# Mutations at the interface between a minibinder and a bacterial Smr domain-containing protein

The target was a bacterial Smr domain-containing protein, or possibly one domain of it. Its binding site comprised a loop bearing hydrophobic side chains and an adjacent helical surface, where a phenylalanine lay among charged and small residues.

Target sequence: MNNKTIEVDLHLGAFMRNTNGLSGEEMLAFSIERMKSVLEKAIADNCKEIRFIHGQGRGLLKNRVYEELQTYLNRGKIRRFEPSFFNEDIVVVSLV

Starting binder sequence: MLEFDFDFFMESVNLDSLELIKNHHRLLSFLLEKHRGELSPRAVRQIRRALAVLRRRIEELEQ

The predicted pose of the binder on its target:
């Protein structure tokens, strides 16, 4: 079992700073593609679990994250996902 | 000005998924095309490096 990094912060754009000129839609697209990329790496590495920090806000990032996770669930690529009991800003994804 | 962290980006991207590599390439290409004036010279160089890596990997996977 790979127990490498299990928590990923999605709401900061991660690899970009000073993003005042980007639209919310552009920021969302980058966050979602990063989520998908790290999720698929975790699956390939046989990780048990990965956690995504999406934040609360108006819920746009959270909603898109949940939409994408449902797609992975429907395809049988993840076992389940649920909000973290202690922090609603985090979704816990069970891979096995 | 917008700054780009090449090393962090490359650690995050899944270079074994053709679909996701193409998606990242499209997003970075759009960023460079639409927001050139808001990118620092360093960010432009690093985005171009990232695009080159992604393009090379796409070519490898499509062979």

The 63-residue minibinder ran its N-terminal segment along the target loop from Phe15 to Leu22, while its second helix lay against the target helix from Glu26 to Glu40. All structures and outcomes were predictions from scored interface models, not measurements. Each mutation was made in the binder and judged against the best design so far.

## 1. Tyrosine in place of Asp5

Asp5, in the binder's N-terminal loop, lay against target Phe15 and shared a backbone hydrogen bond with it. With tyrosine here, predicted affinity fell, and aspartate was kept. The mutant could not be placed reliably on the target, so its contacts offered no explanation.

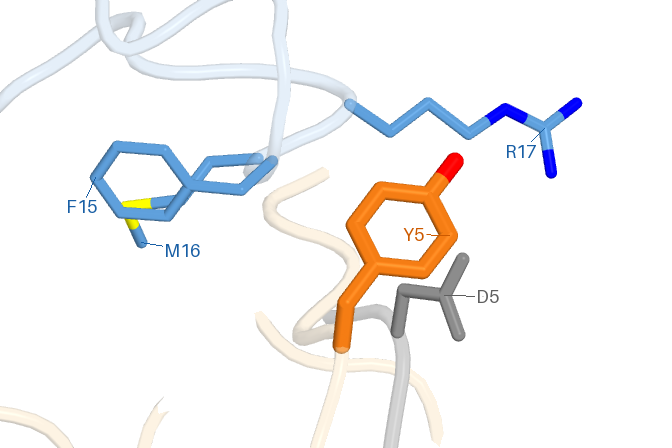
Tyrosine (orange) in place of binder Asp5 (gray), with target Phe15, Met16 and Arg17 in blue. These views use one predicted model apiece and draw its polar contacts as dashes; some don't hold up in repeat predictions, and the text doesn't count them.

## 2. Lysine in place of Glu38

Glu38, in the binder's second helix, only grazed target Gly21. Reversing its charge left the modelled interaction about the same, and glutamate stayed. Lysine rested against Gly21 and hydrogen-bonded to its backbone, but such a peripheral bond may offer little over hydration.

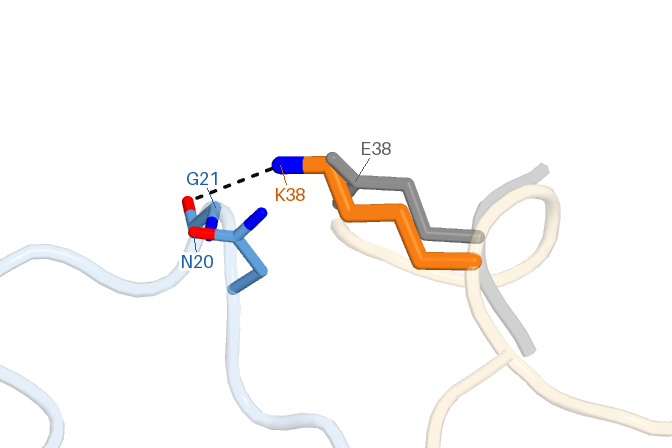
Lysine in place of binder Glu38, near target Asn20 and Gly21.

## 3. Methionine in place of Leu2

Leu2, near the binder's N terminus, touched target Thr19 and Leu22. The modelled interaction got stronger with methionine, which was carried forward. It kept both contacts and also reached target Met16, suggesting that a longer, unbranched side chain fitted this hydrophobic patch more closely.

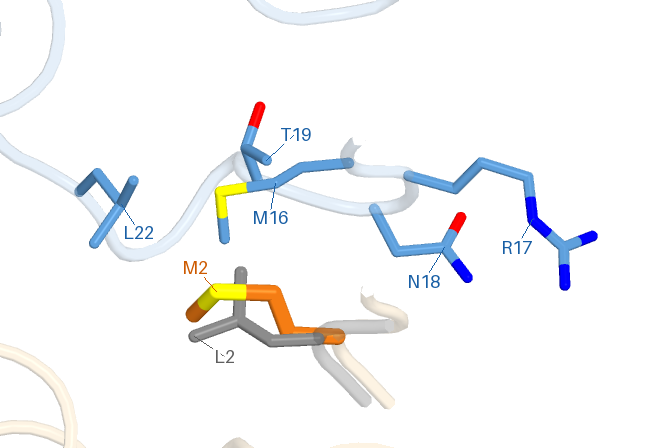
Methionine in place of binder Leu2, with target residues including Met16, Thr19 and Leu22.

## 4. Phenylalanine in place of Leu20

Leu20, early in the binder's second helix, rested against target Lys36, Ser37 and Glu40. Predicted affinity hardly moved with phenylalanine, so leucine remained. The ring met the same residues, whose polar surface probably offered little reward for extra hydrophobic bulk.

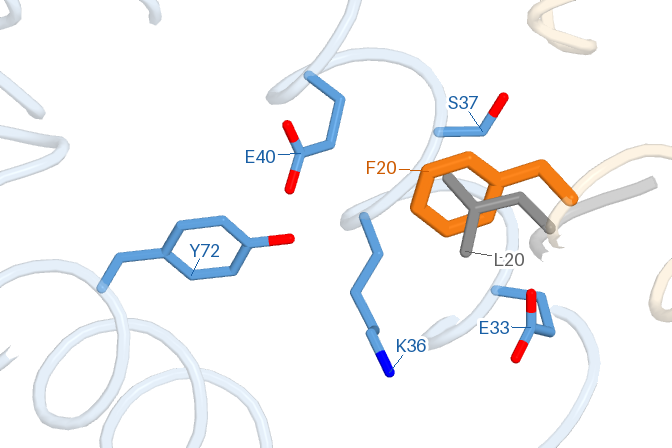
Phenylalanine in place of binder Leu20, with target residues including Lys36, Ser37 and Glu40.

## 5. Aspartate in place of Glu11

Glu11, in the binder's first helix, hydrogen-bonded through its backbone to target Lys41. The aspartate mutant was superior by the score and became the best design so far. That bond persisted, while binder Asn14 regained contact with target Lys41 and binder His24 formed a hydrogen bond to target Ser37. The shorter side chain may have acted indirectly, by letting nearby residues settle.

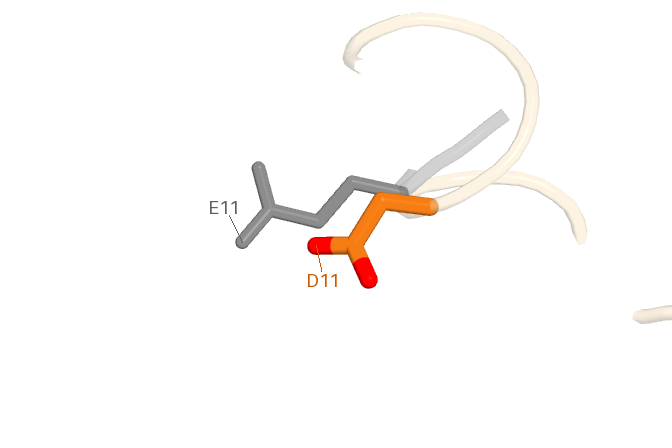
Aspartate in place of binder Glu11, with no target residue close enough to be drawn.

## 6. Proline in place of Glu3

Binder Glu3 lay against target Arg17, and their backbones were hydrogen-bonded. Proline made the modelled interaction much weaker and was discarded. It touched only target Asn18, and binder Met1, Met2 and Phe4 lost their respective links to target Asn18, Thr19 and Met16, although other contacts formed nearby. Proline lacks an amide hydrogen and restricts the backbone, which probably disrupted the pairing of the two chains.

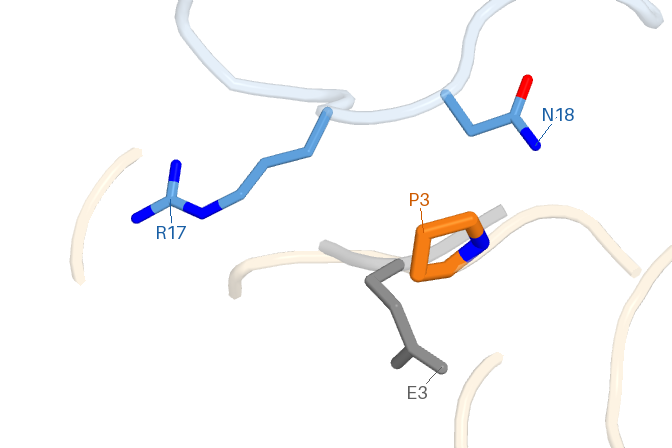
Proline in place of binder Glu3, beside target Arg17 and Asn18.

## 7. Aspartate in place of Asn23

Asn23, on the binder's second helix, touched target Glu33 and hydrogen-bonded to it. Aspartate was expected to reduce affinity greatly, and asparagine was retained. No dependable complex emerged. A plausible cause was the exchange of a hydrogen-bond donor for a negative charge facing the target's carboxylate.

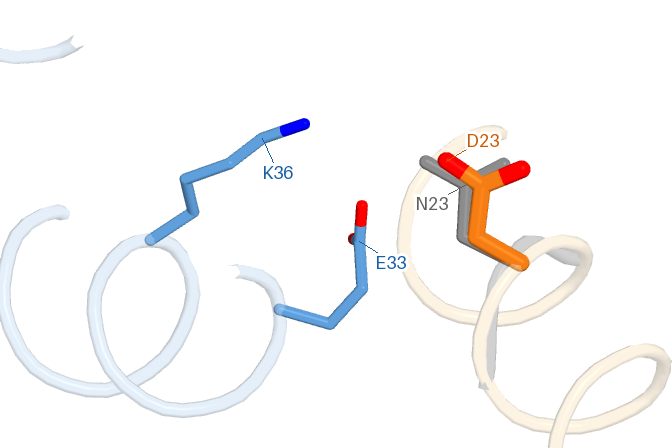
Aspartate in place of binder Asn23, laid onto the earlier design's pose beside target Glu33 and Lys36.

## 8. Isoleucine in place of Leu27

Leu27, also on the binder's second helix, sat against target Ala29, Phe30 and Glu33. Predicted affinity fell steeply with isoleucine, so leucine stayed. The mutant's placement was uncertain. Because the two residues are isomers, the loss suggested a requirement for shape beyond hydrophobicity alone.

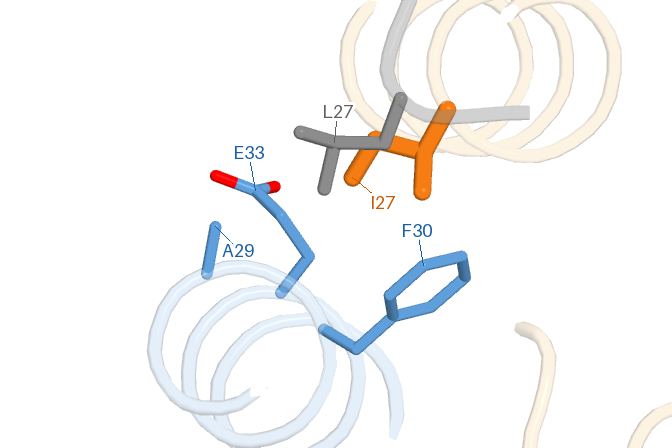
Isoleucine in place of binder Leu27, with target Ala29, Phe30 and Glu33.

## 9. Phenylalanine in place of Met2

Binder Met2 contacted Met16, Thr19 and Leu22 in the target loop. The phenylalanine mutant was far inferior by the score and was dropped. Its ring kept Thr19 and Leu22 but met target Asn18 and Gly21 instead of Met16, with which binder Phe4 also lost contact. The rigid ring apparently could not follow methionine's path along the loop.

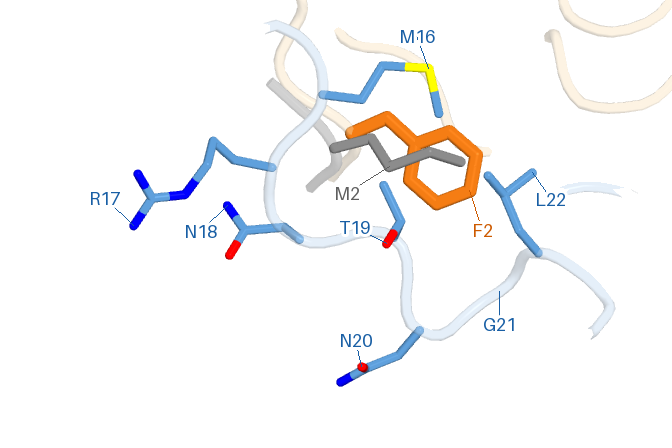
Phenylalanine in place of binder Met2, against the target loop from Met16 to Leu22.

## 10. Phenylalanine in place of His24

His24, in the binder's second helix, touched target Glu33 and hydrogen-bonded to target Ser37. Predicted affinity rose with phenylalanine, and the mutation was kept. The ring lay across target Glu33, Arg34 and Ser37. Binder Ser12 gained a backbone hydrogen bond to Ser37, while binder Leu20 left target Glu40. Covering the aliphatic parts of the target's polar side chains probably outweighed the loss of histidine's bond.

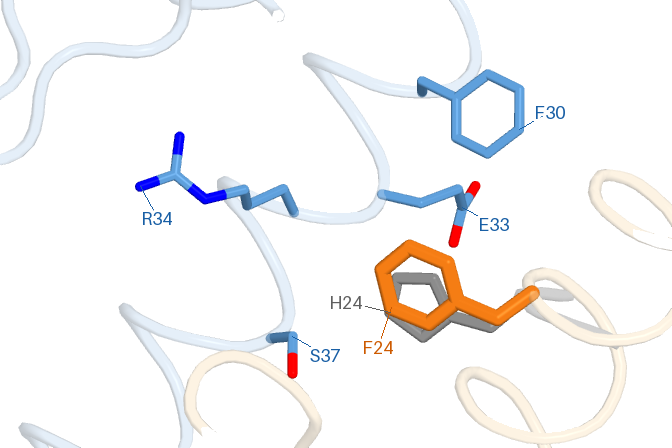
Phenylalanine in place of binder His24, with target Phe30, Glu33, Arg34 and Ser37.

## 11. Phenylalanine in place of His35

Farther along that binder helix, His35 touched target Leu22 and Glu26 and hydrogen-bonded to the latter. The modelled interaction got far weaker with phenylalanine, so histidine remained. The new ring reached target Gly21, Leu22 and Glu26 without the hydrogen bond, and binder Phe24 parted from target Ser37. Extra packing apparently could not compensate Glu26 for its lost polar partner.

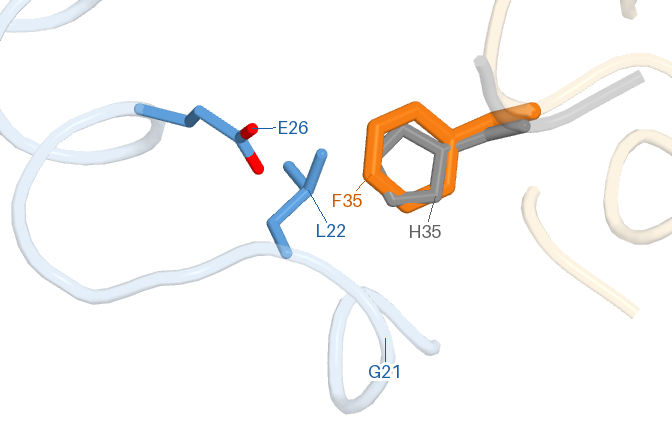
Phenylalanine in place of binder His35, near target Gly21, Leu22 and Glu26.

## 12. Tryptophan in place of Leu27

Binder Leu27 occupied the patch formed by target Ala29, Phe30 and Glu33. Tryptophan was expected to reduce affinity sharply and was not adopted. Modelling gave no trustworthy arrangement of the complex, perhaps because the indole was too large for the space between the helices.

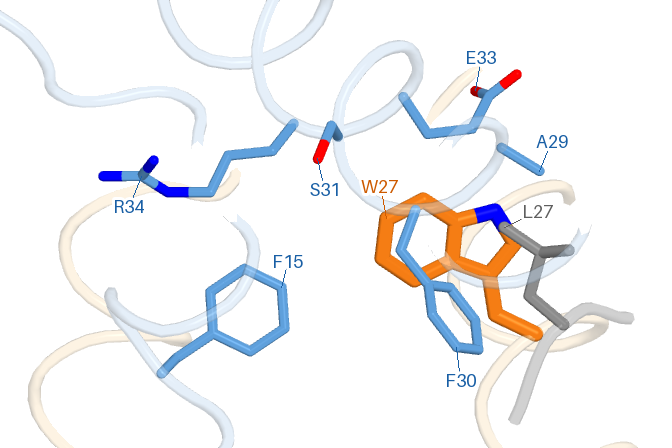
Tryptophan in place of binder Leu27, with target residues including Phe15, Ala29, Phe30 and Glu33.

## 13. Tyrosine in place of Asp5

Binder Asp5 still touched target Phe15 and paired with its backbone, now in a design carrying Met2, Asp11 and Phe24. Predicted affinity rose greatly with tyrosine, and this mutant became the best design so far. Tyr5 preserved the backbone bond and spread over target Phe15, Met16 and Arg17, though binder Phe8 lost target Ala14. Broader coverage of the loop probably explained the gain. The same mutation had been unfavorable in mutant 1, so its benefit seemed to depend on the intervening mutations, although none was isolated as the cause.

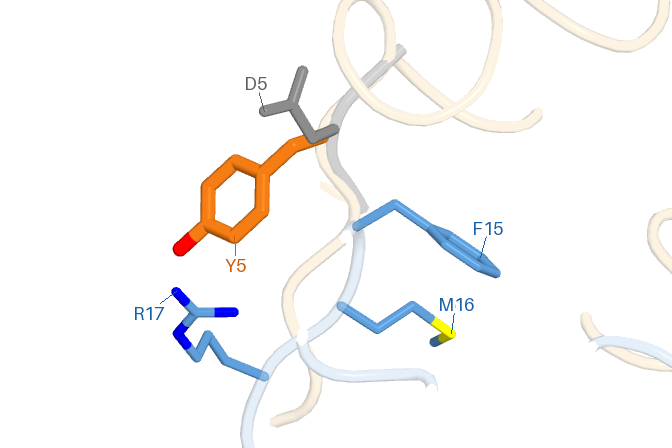
Tyrosine in place of binder Asp5, beside target Phe15, Met16 and Arg17.

## 14. Asparagine in place of Phe4

Phe4, in the binder's N-terminal loop, nestled against target Phe15 and Met16. By the score, asparagine was greatly inferior, and phenylalanine stayed. The bound position could not be established. A small polar amide was presumably a poor substitute for a ring against these hydrophobic residues.

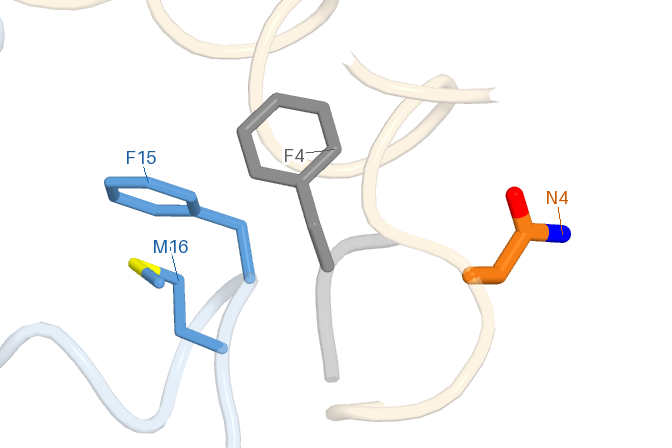
Asparagine in place of binder Phe4, laid onto the earlier design's pose beside target Phe15 and Met16.

## 15. Alanine in place of Leu20

Binder Leu20 now contacted target Lys36 and Ser37. Trimming it to alanine left predicted affinity essentially unchanged, and leucine was retained. Alanine only brushed Ser37, while binder Met2 and Leu31 picked up contacts with target Met16 and Leu22, respectively. Together with mutant 4, this suggested that side-chain size mattered little here.

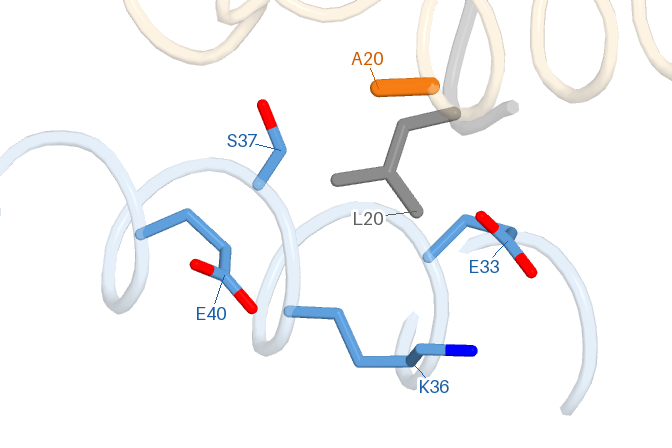
Alanine in place of binder Leu20, with target Glu33, Lys36, Ser37 and Glu40.

## 16. Arginine in place of Glu38

Binder Glu38 made only marginal contact with target Gly21. The arginine mutant was comparable by the score and was not carried forward. Arginine lay more fully against Gly21, and binder Leu31 reached target Leu22. As with lysine, added contact at this edge seemed to count for little.

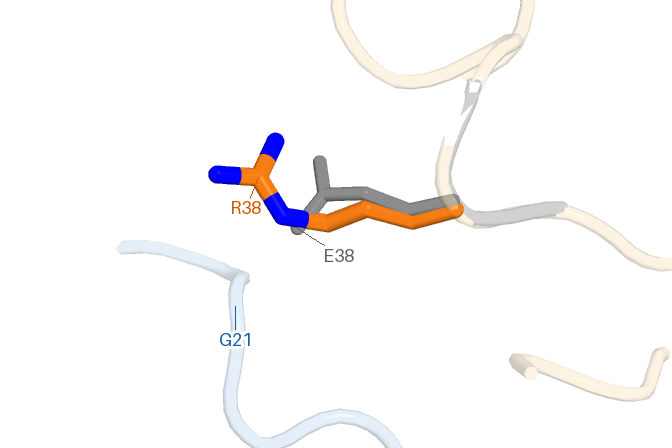
Arginine in place of binder Glu38, near target Gly21.

## 17. Threonine in place of Asn14

Asn14, in the loop between the binder's first two helices, touched target Ser37 and Lys41 and made a backbone hydrogen bond to Ser37. Threonine weakened the modelled interaction greatly and was set aside. It kept the Ser37 contacts but missed Lys41, which also lost its bond to binder Asp11. Binder Leu31 left target Met16 as well. Gains elsewhere, including a salt bridge from binder Lys34 to target Glu26, did not compensate. Branching close to the backbone may have distorted the loop.

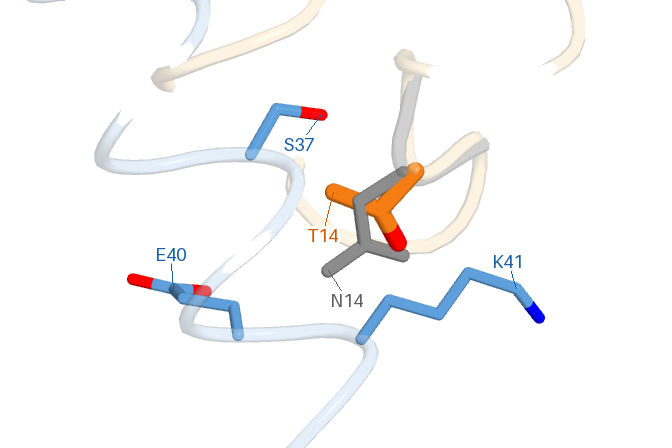
Threonine in place of binder Asn14, with target Ser37, Glu40 and Lys41.

## 18. Histidine in place of Asn23

Binder Asn23 remained in contact with target Glu33 and hydrogen-bonded to it. With histidine, predicted affinity fell sharply, so asparagine was kept. Histidine made the same kinds of contact, and binder Met2 gained target Met16, so the contacts did not explain the loss.

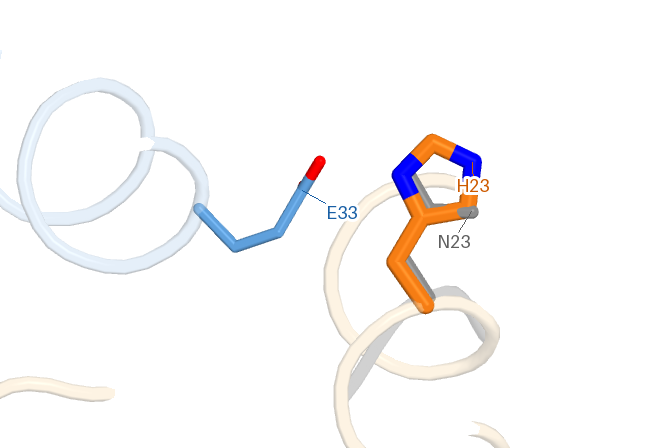
Histidine in place of binder Asn23, beside target Glu33.

## 19. Valine in place of Leu27

Binder Leu27 spanned target Ala29, Phe30 and Glu33. Valine was expected to reduce affinity greatly and was rejected. It reached only Phe30, and despite some gains elsewhere, binder Phe24 and Leu31 lost target Ser37 and Met16, respectively. Taken with isoleucine and tryptophan, this implied that the patch suited leucine's particular reach and branching.

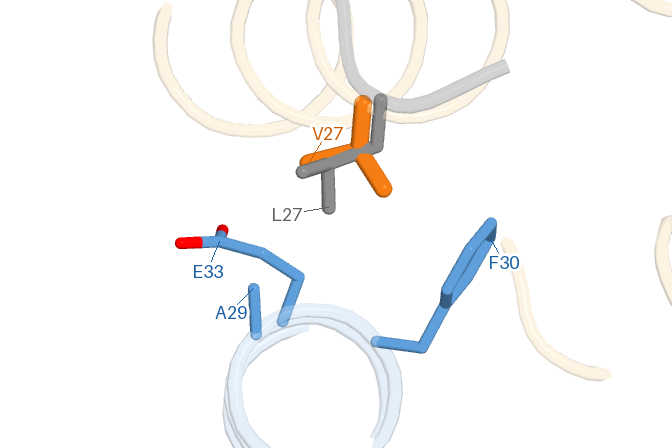
Valine in place of binder Leu27, with target Ala29, Phe30 and Glu33.

## The final design and the target's preferences

Mutant 13 was the best overall, with a confidently modelled interface and far higher predicted affinity than the start. It carried methionine in place of Leu2, tyrosine in place of Asp5, aspartate in place of Glu11 and phenylalanine in place of His24.

Final binder sequence: MMEFYFDFFMDSVNLDSLELIKNFHRLLSFLLEKHRGELSPRAVRQIRRALAVLRRRIEELEQ

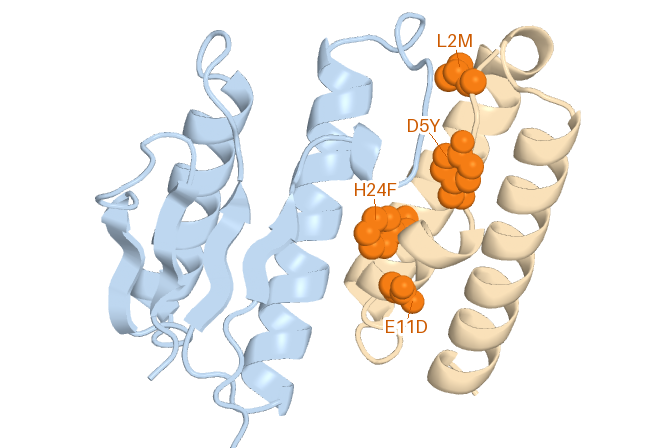
The final complex, with the target pale blue, the binder pale orange and the side chains that differ from the start as orange spheres.

Along the target loop, the predictions favored backbone pairing from binder positions 3 and 5, flexible methionine at 2 and aromatic rings at 4 and 5. Tyrosine at 5 helped only after other mutations were present.

Along the target helix, they favored binder phenylalanine at 24 and leucine at 27 for packing, with Asn23 and His35 as hydrogen-bond partners for target Glu33 and Glu26. Near target Lys41, binder Asp11 and Asn14 were preferred. Binder positions 20 and 38 tolerated the mutations tried without benefit.

The predictions disfavored proline at binder position 3, phenylalanine at 2 or 35, a small polar residue at 4, threonine at 14, aspartate or histidine at 23, and a larger, smaller or differently branched side chain at 27.